Biochemist: The target is a two-component sensor histidine kinase from Planctomycetota.

Target sequence: MSHLWIDPNSCESLAILVESVASVLLTQNPAPICLEVDIDSSIKLPANPNQTVDLIRSMVIQAVAEMTDGGELTITAVDAPGGLELEVADTGRAVELRETRIPFAVAAVGARIHWQNCPQGGAAATVVFRPEQGAARIAA

Starting minibinder sequence: MSELFRRFLEEPGLWKNEDGEYIELRDEDFDRFVRSFKEFERDNGIDSPYSPASLRTAFRFLRRALAELRQ

Folding the sequences together gives this model.
Amino acid sequence: MSHLWIDPNSCESLAILVESVASVLLTQNPAPICLEVDIDSSIKLPANPNQTVDLIRSMVIQAVAEMTDGGELTITAVDAPGGLELEVADTGRAVELRETRIPFAVAAVGARIHWQNCPQGGAAATVVFRPEQGAARIAA
Amino acid sequence: MSELFRRFLEEPGLWKNEDGEYIELRDEDFDRFVRSFKEFERDNGIDSPYSPASLRTAFRFLRRALAELRQ
Repeated sequence: MSHLWIDPNSCESLAILVESVASVLLTQNPAPICLEVDIDSSIKLPANPNQTVDLIRSMVIQAVAEMTDGGELTITAVDAPGGLELEVADTGRAVELRETRIPFAVAAVGARIHWQNCPQGGAAATVVFRPEQGAARIAA
Repeated sequence: MSELFRRFLEEPGLWKNEDGEYIELRDEDFDRFVRSFKEFERDNGIDSPYSPASLRTAFRFLRRALAELRQ
């Protein structure tokens, strides 16, 4: 019997957490969606584990809702100077046809989100997190 | 599909080797793909702020399209 419980305090890898959460959600989805996770294994969670899980779930659920007949889901992360960027790209409808509401889970961690169309079709949602210790580097 | 990306896919000299055969794209070709697309955009006076995820999905689309053409 596989162990389904994930201890939020023991998972430090964003890549592992994303793969675990997204795979469960896609397995539950009636339409076939292929998952690709392209996140460097050294990237740590951008928020506490429970908040990070809620964020991943919210982003995946929104993307899956745009792919009612199936498609592809691509999740990437980049450690940029302006903060970590977590992106979820799908093969669904163009951004202009969607309700692009800010998920509570994004607001809860103080991150920003934006959407763009992908070159070949579909859309990507990009969450930009605040730098973890930006305030600590400012001289008093 | 964006019109510029469609024209990029149709660029006659980019996707065939010296023998006229369609090339195969591998995972390590992603960075080269991005540079080629940005050069194509620049040559057309365009600078789109595509994210890494959107470019990765476009790369996979192109890879499959080339594989079909090789058959």

Structural biologist: Every structure and outcome here comes from prediction, with no affinity actually measured.

Biochemist: How does the binder fare with Ala53→Asp, in its third helix?

Structural biologist: It ranks worse than the starting design. A methyl group gives way to a negatively charged side chain, but neither version is placed reliably on the target, so contacts cannot explain the drop.

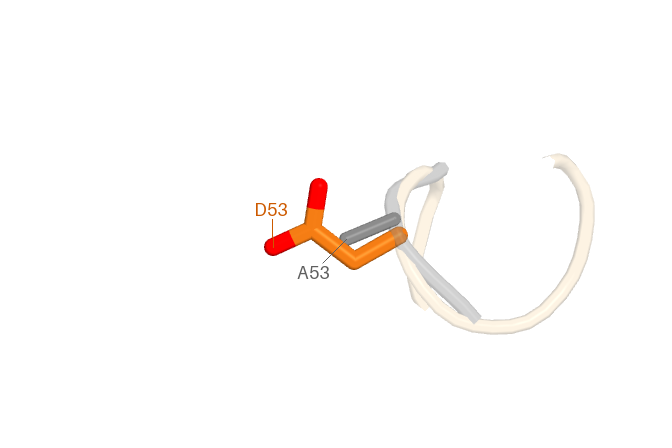
Ala53→Asp, with the old binder overlaid on the new pose, the old side chain gray and the new one orange; target residues, blue when shown, are too distant to appear. These views use one predicted model apiece and draw its polar contacts as dashes; the description keeps to bonds found in a majority of the models.

Biochemist: What about Arg60→Asp, in the same helix?

Structural biologist: The predicted effect is negative. The replacement shortens the side chain and reverses its charge. With both poses uncertain, I cannot say which change matters.

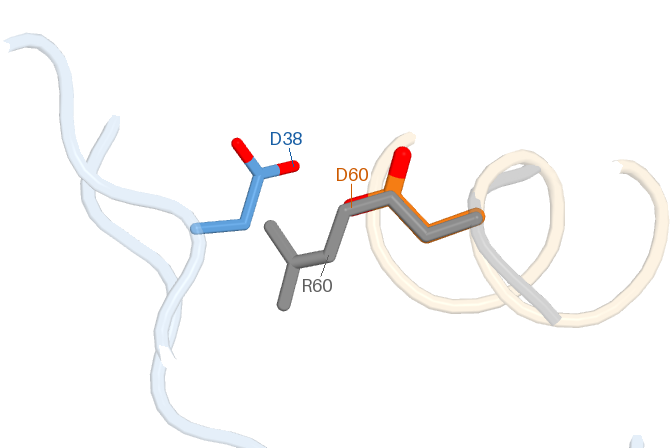
Arg60→Asp with target Asp38, the old binder superimposed on the new pose.

Biochemist: And Ala65→Val, further along that helix?

Structural biologist: The ranking is essentially unchanged, and the starting design remains the incumbent. Valine adds a little hydrophobic bulk, but the binder's position on the target stays unresolved.

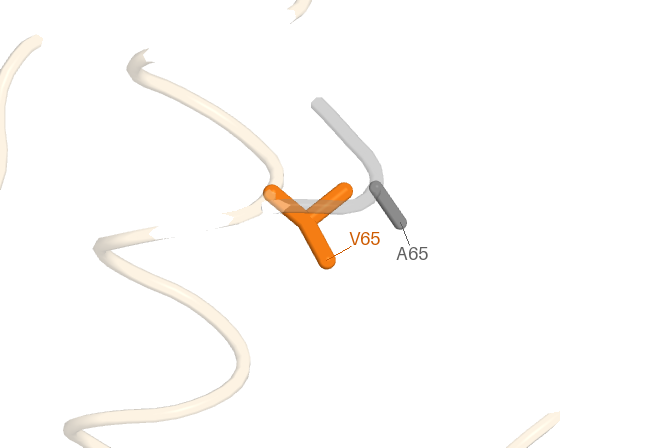
Ala65→Val, with no target residue near enough to show.

Biochemist: What does Ser54→Tyr do in helix 3?

Structural biologist: That mutant ranks lower. Tyrosine keeps a hydroxyl but carries it at the end of a large ring. The size may be unwelcome, though there is no dependable pose to check that against.

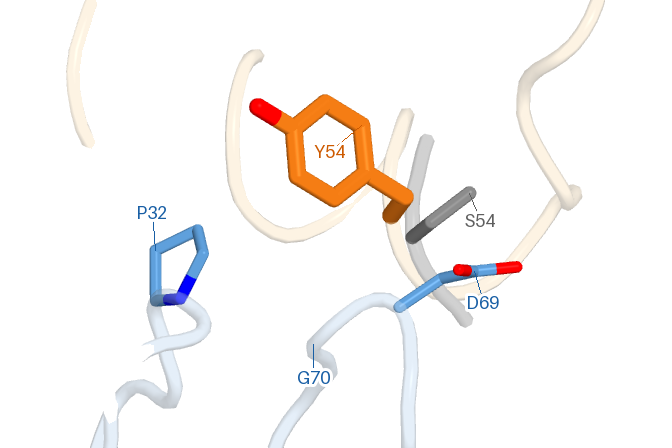
Ser54→Tyr with target Pro32, Asp69 and Gly70, the old binder overlaid on the new pose.

Biochemist: How about Tyr50→Met, in the loop before that helix?

Structural biologist: It ranks worse than the incumbent. A flat aromatic ring becomes a flexible, sulfur-containing chain. Neither model is certain enough to identify a target partner for it.

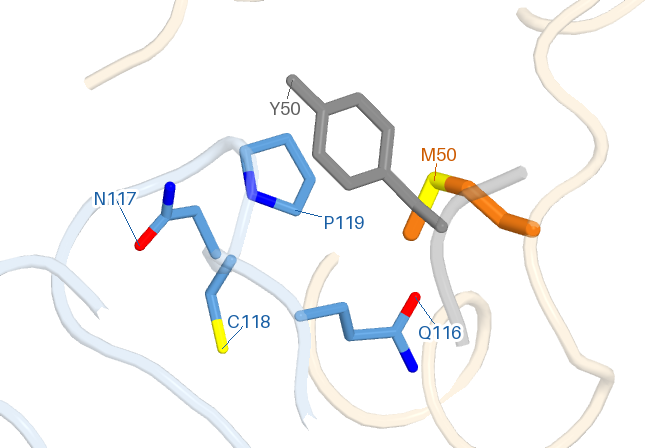
Tyr50→Met with target Gln116, Asn117, Cys118 and Pro119.

Biochemist: Back in helix 3, what happens with Arg64→Ile?

Structural biologist: This replacement has a negative predicted effect. It trades a long, positively charged side chain for a branched hydrocarbon. The binder's placement is doubtful before and after, so I cannot point to a lost interaction.

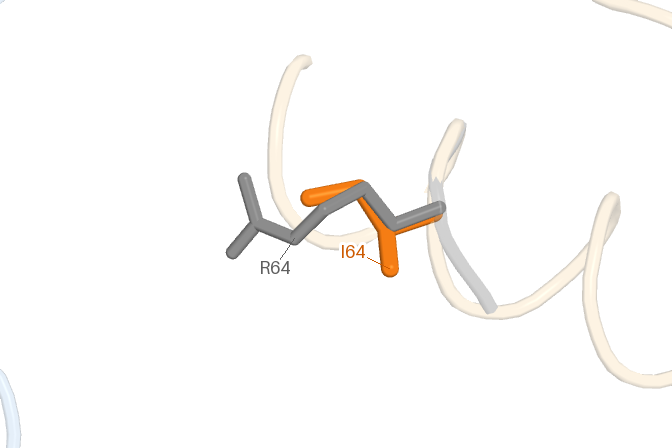
Arg64→Ile, the old binder superimposed on the new pose, with no target residue close enough to draw.

Biochemist: And Tyr50→Gly in the loop?

Structural biologist: The mutant ranks lower. Glycine removes the side chain and frees the backbone, which could loosen the loop. That is an inference from general chemistry, since the pose remains unsettled.

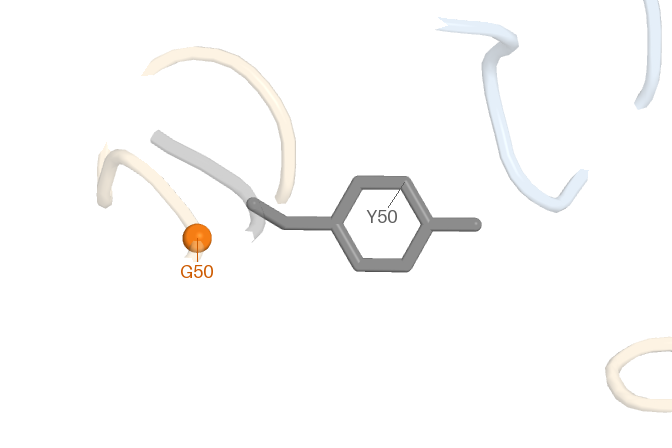
Tyr50→Gly, the old binder overlaid on the new pose, with no target residue in range.

Biochemist: What comes of Phe5→Asp, in the binder's first helix?

Structural biologist: It ranks worse. Putting a charge in place of a hydrophobic ring could cost packing, either within the binder or against the target, but these models are too uncertain to tell.

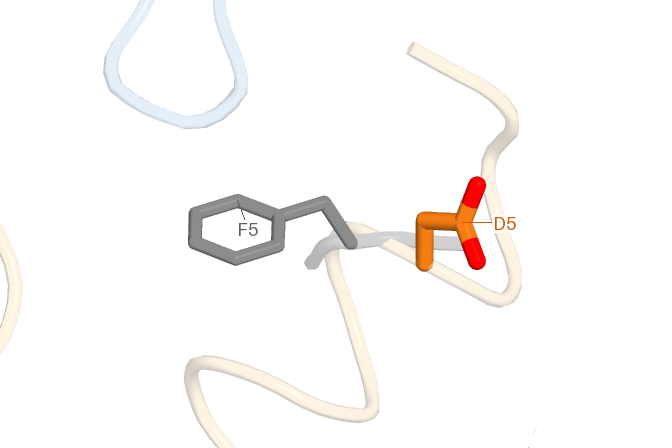
Phe5→Asp, the old binder aligned to the new pose, with no target residue near enough to appear.

Biochemist: How does Ala53→Tyr compare, in helix 3?

Structural biologist: Lower than the incumbent. The side chain grows from a methyl group to a bulky aromatic, and there are no trustworthy contacts to account for the result.

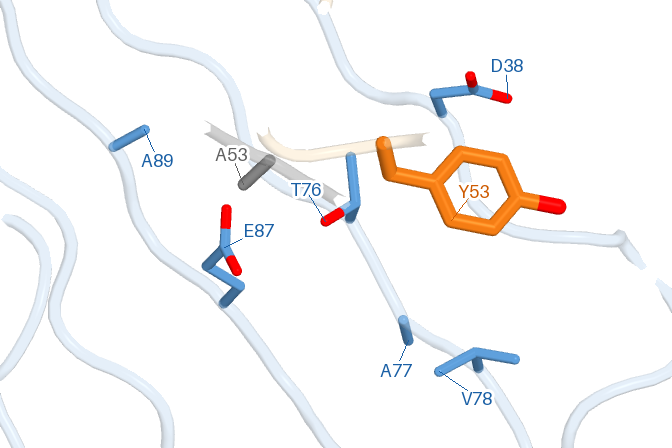
Ala53→Tyr with target Asp38, Thr76, Ala77, Val78, Glu87 and Ala89.

Biochemist: What about Pro52→Glu, at the start of that helix?

Structural biologist: Its predicted effect is negative. Proline restricts the backbone and often suits a helix's first turn, while glutamate is flexible and charged. Lost rigidity is a possible cause, although neither version docks convincingly.

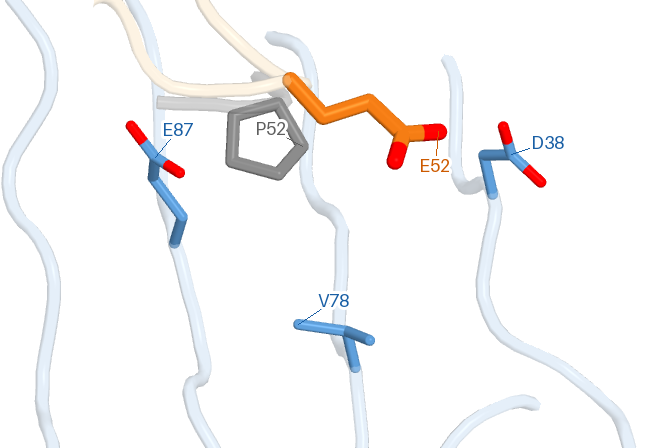
Pro52→Glu with target Asp38, Val78 and Glu87.

Biochemist: And next door, Ala53→Lys?

Structural biologist: That ranks worse as well, again without a reliable pose. Acidic, aromatic and basic replacements all fall below alanine, which suggests that small size matters more here than charge.

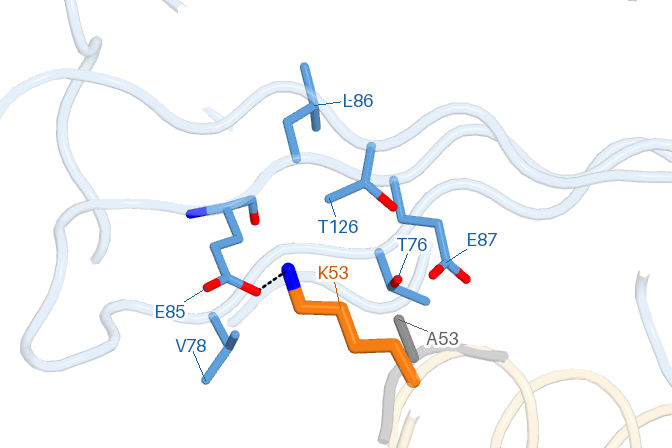
Ala53→Lys with target Thr76, Val78, Glu85, Leu86, Glu87 and Thr126, the old binder overlaid on the new pose.

Biochemist: What is the result for Leu55→Ala, also in helix 3?

Structural biologist: A lower ranking, so the starting design is still the incumbent. Trimming leucine removes hydrophobic bulk that might support the binder's fold. The uncertain placement offers no explanation at the interface.

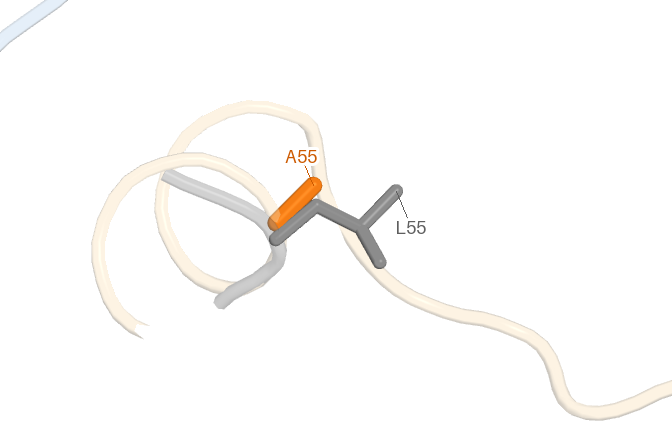
Leu55→Ala, the old binder superimposed on the new pose, with no target residue close enough to show.

Biochemist: How does Arg64→Lys fare in that helix?

Structural biologist: It ranks better and becomes the incumbent. The binder now has a credible pose, in which its Lys64 forms a salt bridge with target Glu72. Lysine keeps the positive charge that isoleucine lacks, but arginine is positive too, so charge alone is not the reason. Perhaps lysine's compact amino group fits this acidic spot better than arginine's broad guanidinium.

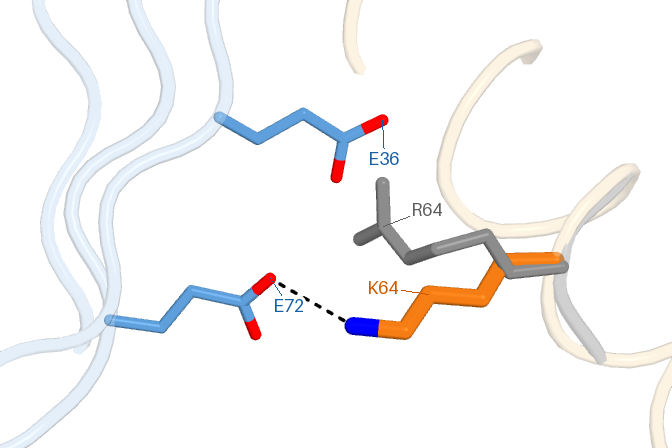
Arg64→Lys with target Glu36 and Glu72, the old binder overlaid on the new pose.

Biochemist: With Lys64 carried forward, what does Ser54→Thr do?

Structural biologist: This mutant ranks far higher and takes over as the incumbent. Binder Ser54, early in helix 3, hydrogen-bonds to target Glu87 and Gln116, both on strands, and its backbone also bonds to Glu87. Threonine keeps the side-chain and backbone bonds to Glu87 but lets go of Gln116, which now bonds to the backbone of binder Pro49.

Threonine's extra methyl group may hold the hydroxyl in a useful orientation and help the neighboring loop settle. Tyrosine, by comparison, would presumably put its hydroxyl much too far out.

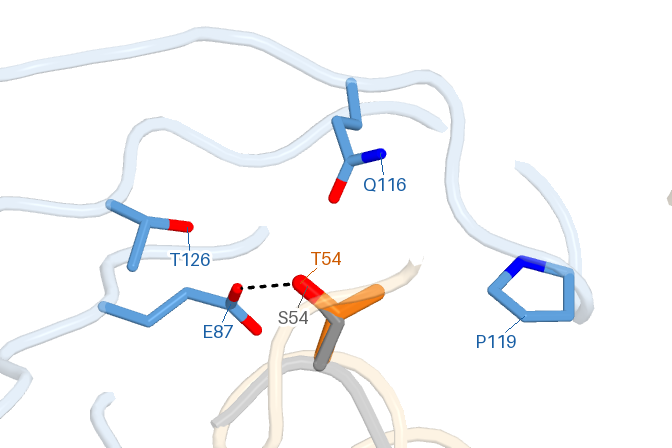
Ser54→Thr with target Glu87, Gln116, Pro119 and Thr126.

Biochemist: On the design with Lys64 and Thr54, what about Met1→Ala at the amino terminus?

Structural biologist: The predicted effect is negative. Binder Met1 rests against target Gln120, whereas alanine only grazes target Cys118, Pro119 and Gly121. Binder Ser2 and Thr54 pick up packing against Pro119, but that apparently does not make up for losing methionine's reach along this target loop.

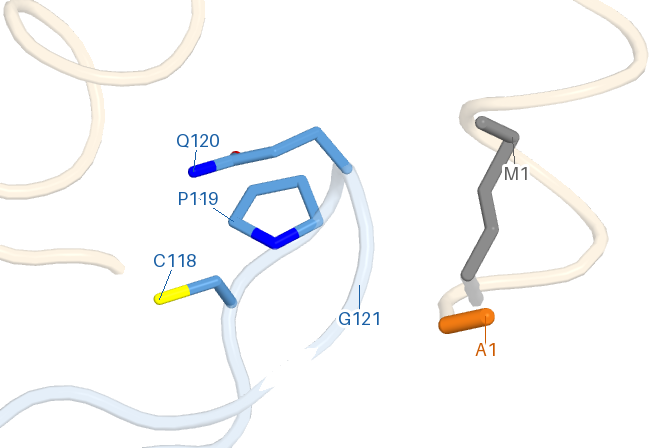
Met1→Ala with target Cys118, Pro119, Gln120 and Gly121.

Biochemist: And Phe5→Val in helix 1?

Structural biologist: It ranks lower than the incumbent. Both side chains lie against target Pro119 and Gln120, but the surrounding contacts shift. Binder Ser2 swaps its backbone-to-backbone hydrogen bond with Pro119 for one from its side chain, and binder Pro49 loses its bond to target Gln116. Meanwhile, binder Tyr50 gains packing against Gln116, and binder Thr54 against Pro119.

Since aspartate also ranks worse here, I infer that a broad hydrophobic ring seats this target loop better than a smaller side chain, charged or not.

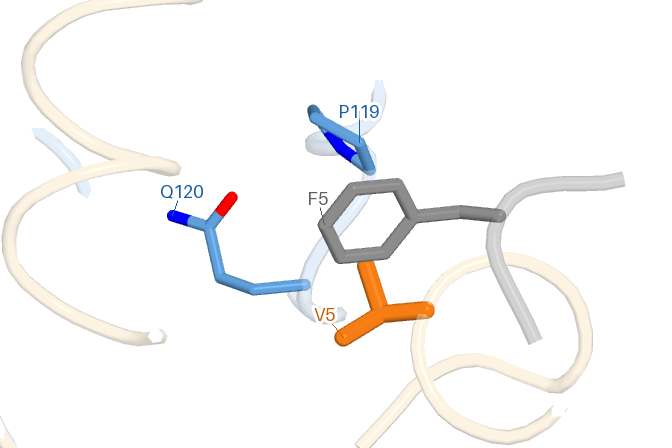
Phe5→Val with target Pro119 and Gln120.

Biochemist: What happens with Tyr50→Ile in the binder's loop?

Structural biologist: That mutant ranks far worse. Tyr50 sits against target Pro119, while isoleucine makes only glancing contact with Pro119 and Gln116. Binder Ser51 also loses its hydrogen bond to target Glu85. The drop comes despite binder Thr54 gaining a hydrogen bond to target Gln116 and packing against Cys118.

Aromatic faces often pair well with proline rings. Methionine, glycine and isoleucine all lack such a face, which may be why each ranks below tyrosine.

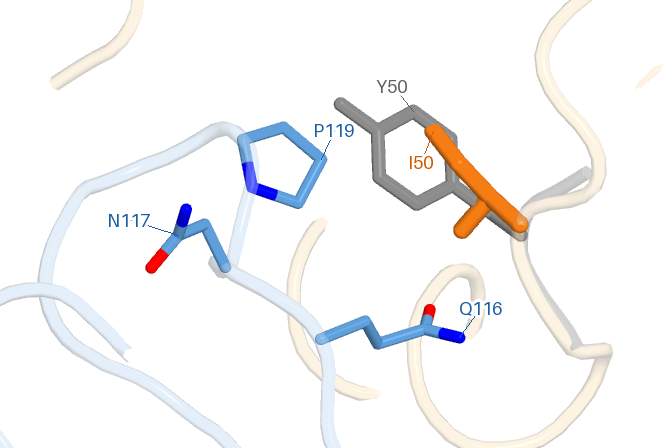
Tyr50→Ile with target Gln116, Asn117 and Pro119.

Biochemist: How does Thr54→Ile do in helix 3?

Structural biologist: It ranks worse, so threonine stays. Isoleucine keeps the backbone hydrogen bond to target Glu87 and nestles against Glu87, Gln116, Pro119 and Ala124, but it has no hydroxyl for the side-chain bond. Target Glu85 also loses its hydrogen bond with binder Ser51 and its packing with binder Ala53. Threonine and isoleucine branch in the same way, so the comparison suggests that the hydroxyl is worth more beside this carboxylate than added hydrophobic contact.

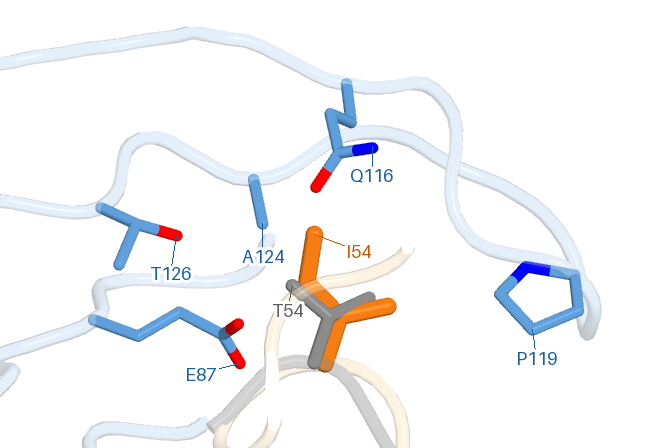
Thr54→Ile with target Glu87, Gln116, Pro119, Ala124 and Thr126.

Biochemist: What about Phe37→Leu, in the binder's second helix?

Structural biologist: The predicted effect is strongly positive, making this mutant the incumbent. Phe37 has no consistent contact with the target, whereas Leu37 fits against target Pro119. Leucine stays hydrophobic, and its smaller, nonplanar shape may let that loop sit more snugly.

The binder's amino terminus adjusts too. The backbone of Ser2 switches its hydrogen bond from the backbone of target Pro119 to that of Gln120, and its side chain bonds to the Pro119 backbone. Binder Met1 loses its packing with Gln120, and binder Ser51 its bond to target Glu85, so neither contact seems indispensable.

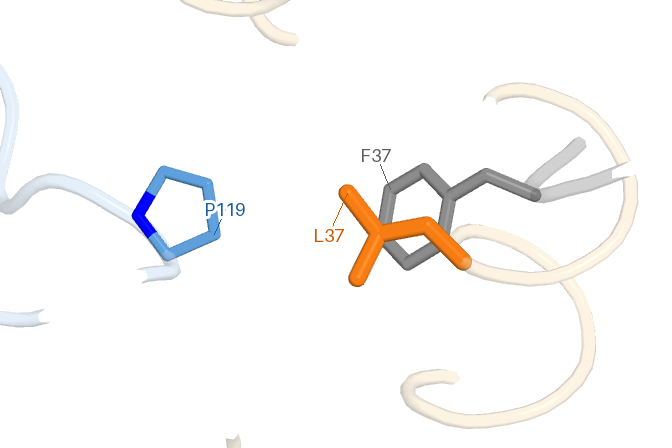
Phe37→Leu with target Pro119.

Biochemist: Which design ranks highest overall?

Structural biologist: The one carrying Phe37→Leu + Ser54→Thr + Arg64→Lys. It ranks far better than the start, and its interface is predicted with confidence.

Final sequence: MSELFRRFLEEPGLWKNEDGEYIELRDEDFDRFVRSLKEFERDNGIDSPYSPATLRTAFRFLRKALAELRQ

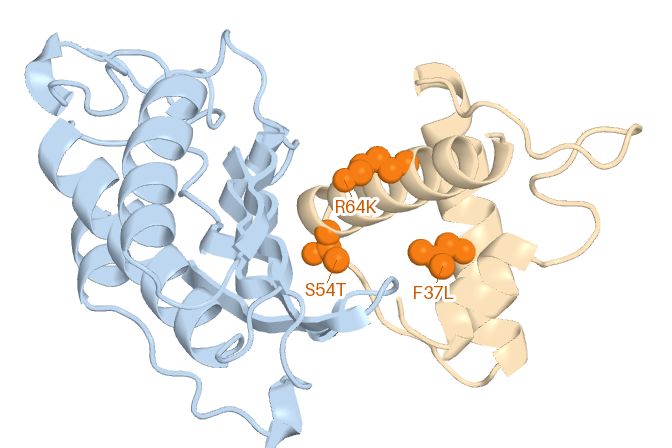
The whole final complex, with the target pale blue, the binder pale orange and the side chains that differ from the start as orange spheres.

Biochemist: So what does this target want from a binder?

Structural biologist: The predictions favor hydrophobic packing around the target loop containing Pro119 and Gln120. Binder Phe5, Leu37, Tyr50 and Ala58 gather around Pro119, Phe5 and Phe61 meet Gln120, and Ser2 hydrogen-bonds to the loop's backbone. Aromatic rings are preferred at binder positions 5 and 50, but leucine ranks well above phenylalanine at 37.

Against the target's strands, they favor small residues and hydrogen bonds. The backbones of binder Pro49 and Ser51 bond to target Gln116, and those of Ala53 and Thr54 to target Glu85 and Glu87 respectively. The hydroxyls of binder Thr54 and Thr57 also engage Glu87, with Thr57 reaching target Thr76 as well. Alongside, binder Pro52 rests on target Ala80 and Glu85, and binder Arg56 on target Thr76 and Val78.

At the target's acidic patch, they favor positive charge. Binder Arg60 forms salt bridges with target Glu36 and Asp38. Binder Lys64 pairs with Glu36 in the final model, in place of its earlier partner Glu72, so the patch may matter more than the exact pairing.

The predictions argue against enlarging binder Ala53, putting tyrosine or isoleucine at 54, removing the rings at 5 or 50, or giving up the positive charges at 60 and 64. They also favor keeping Met1, Pro52 and Leu55, though each of those preferences rests on a single replacement.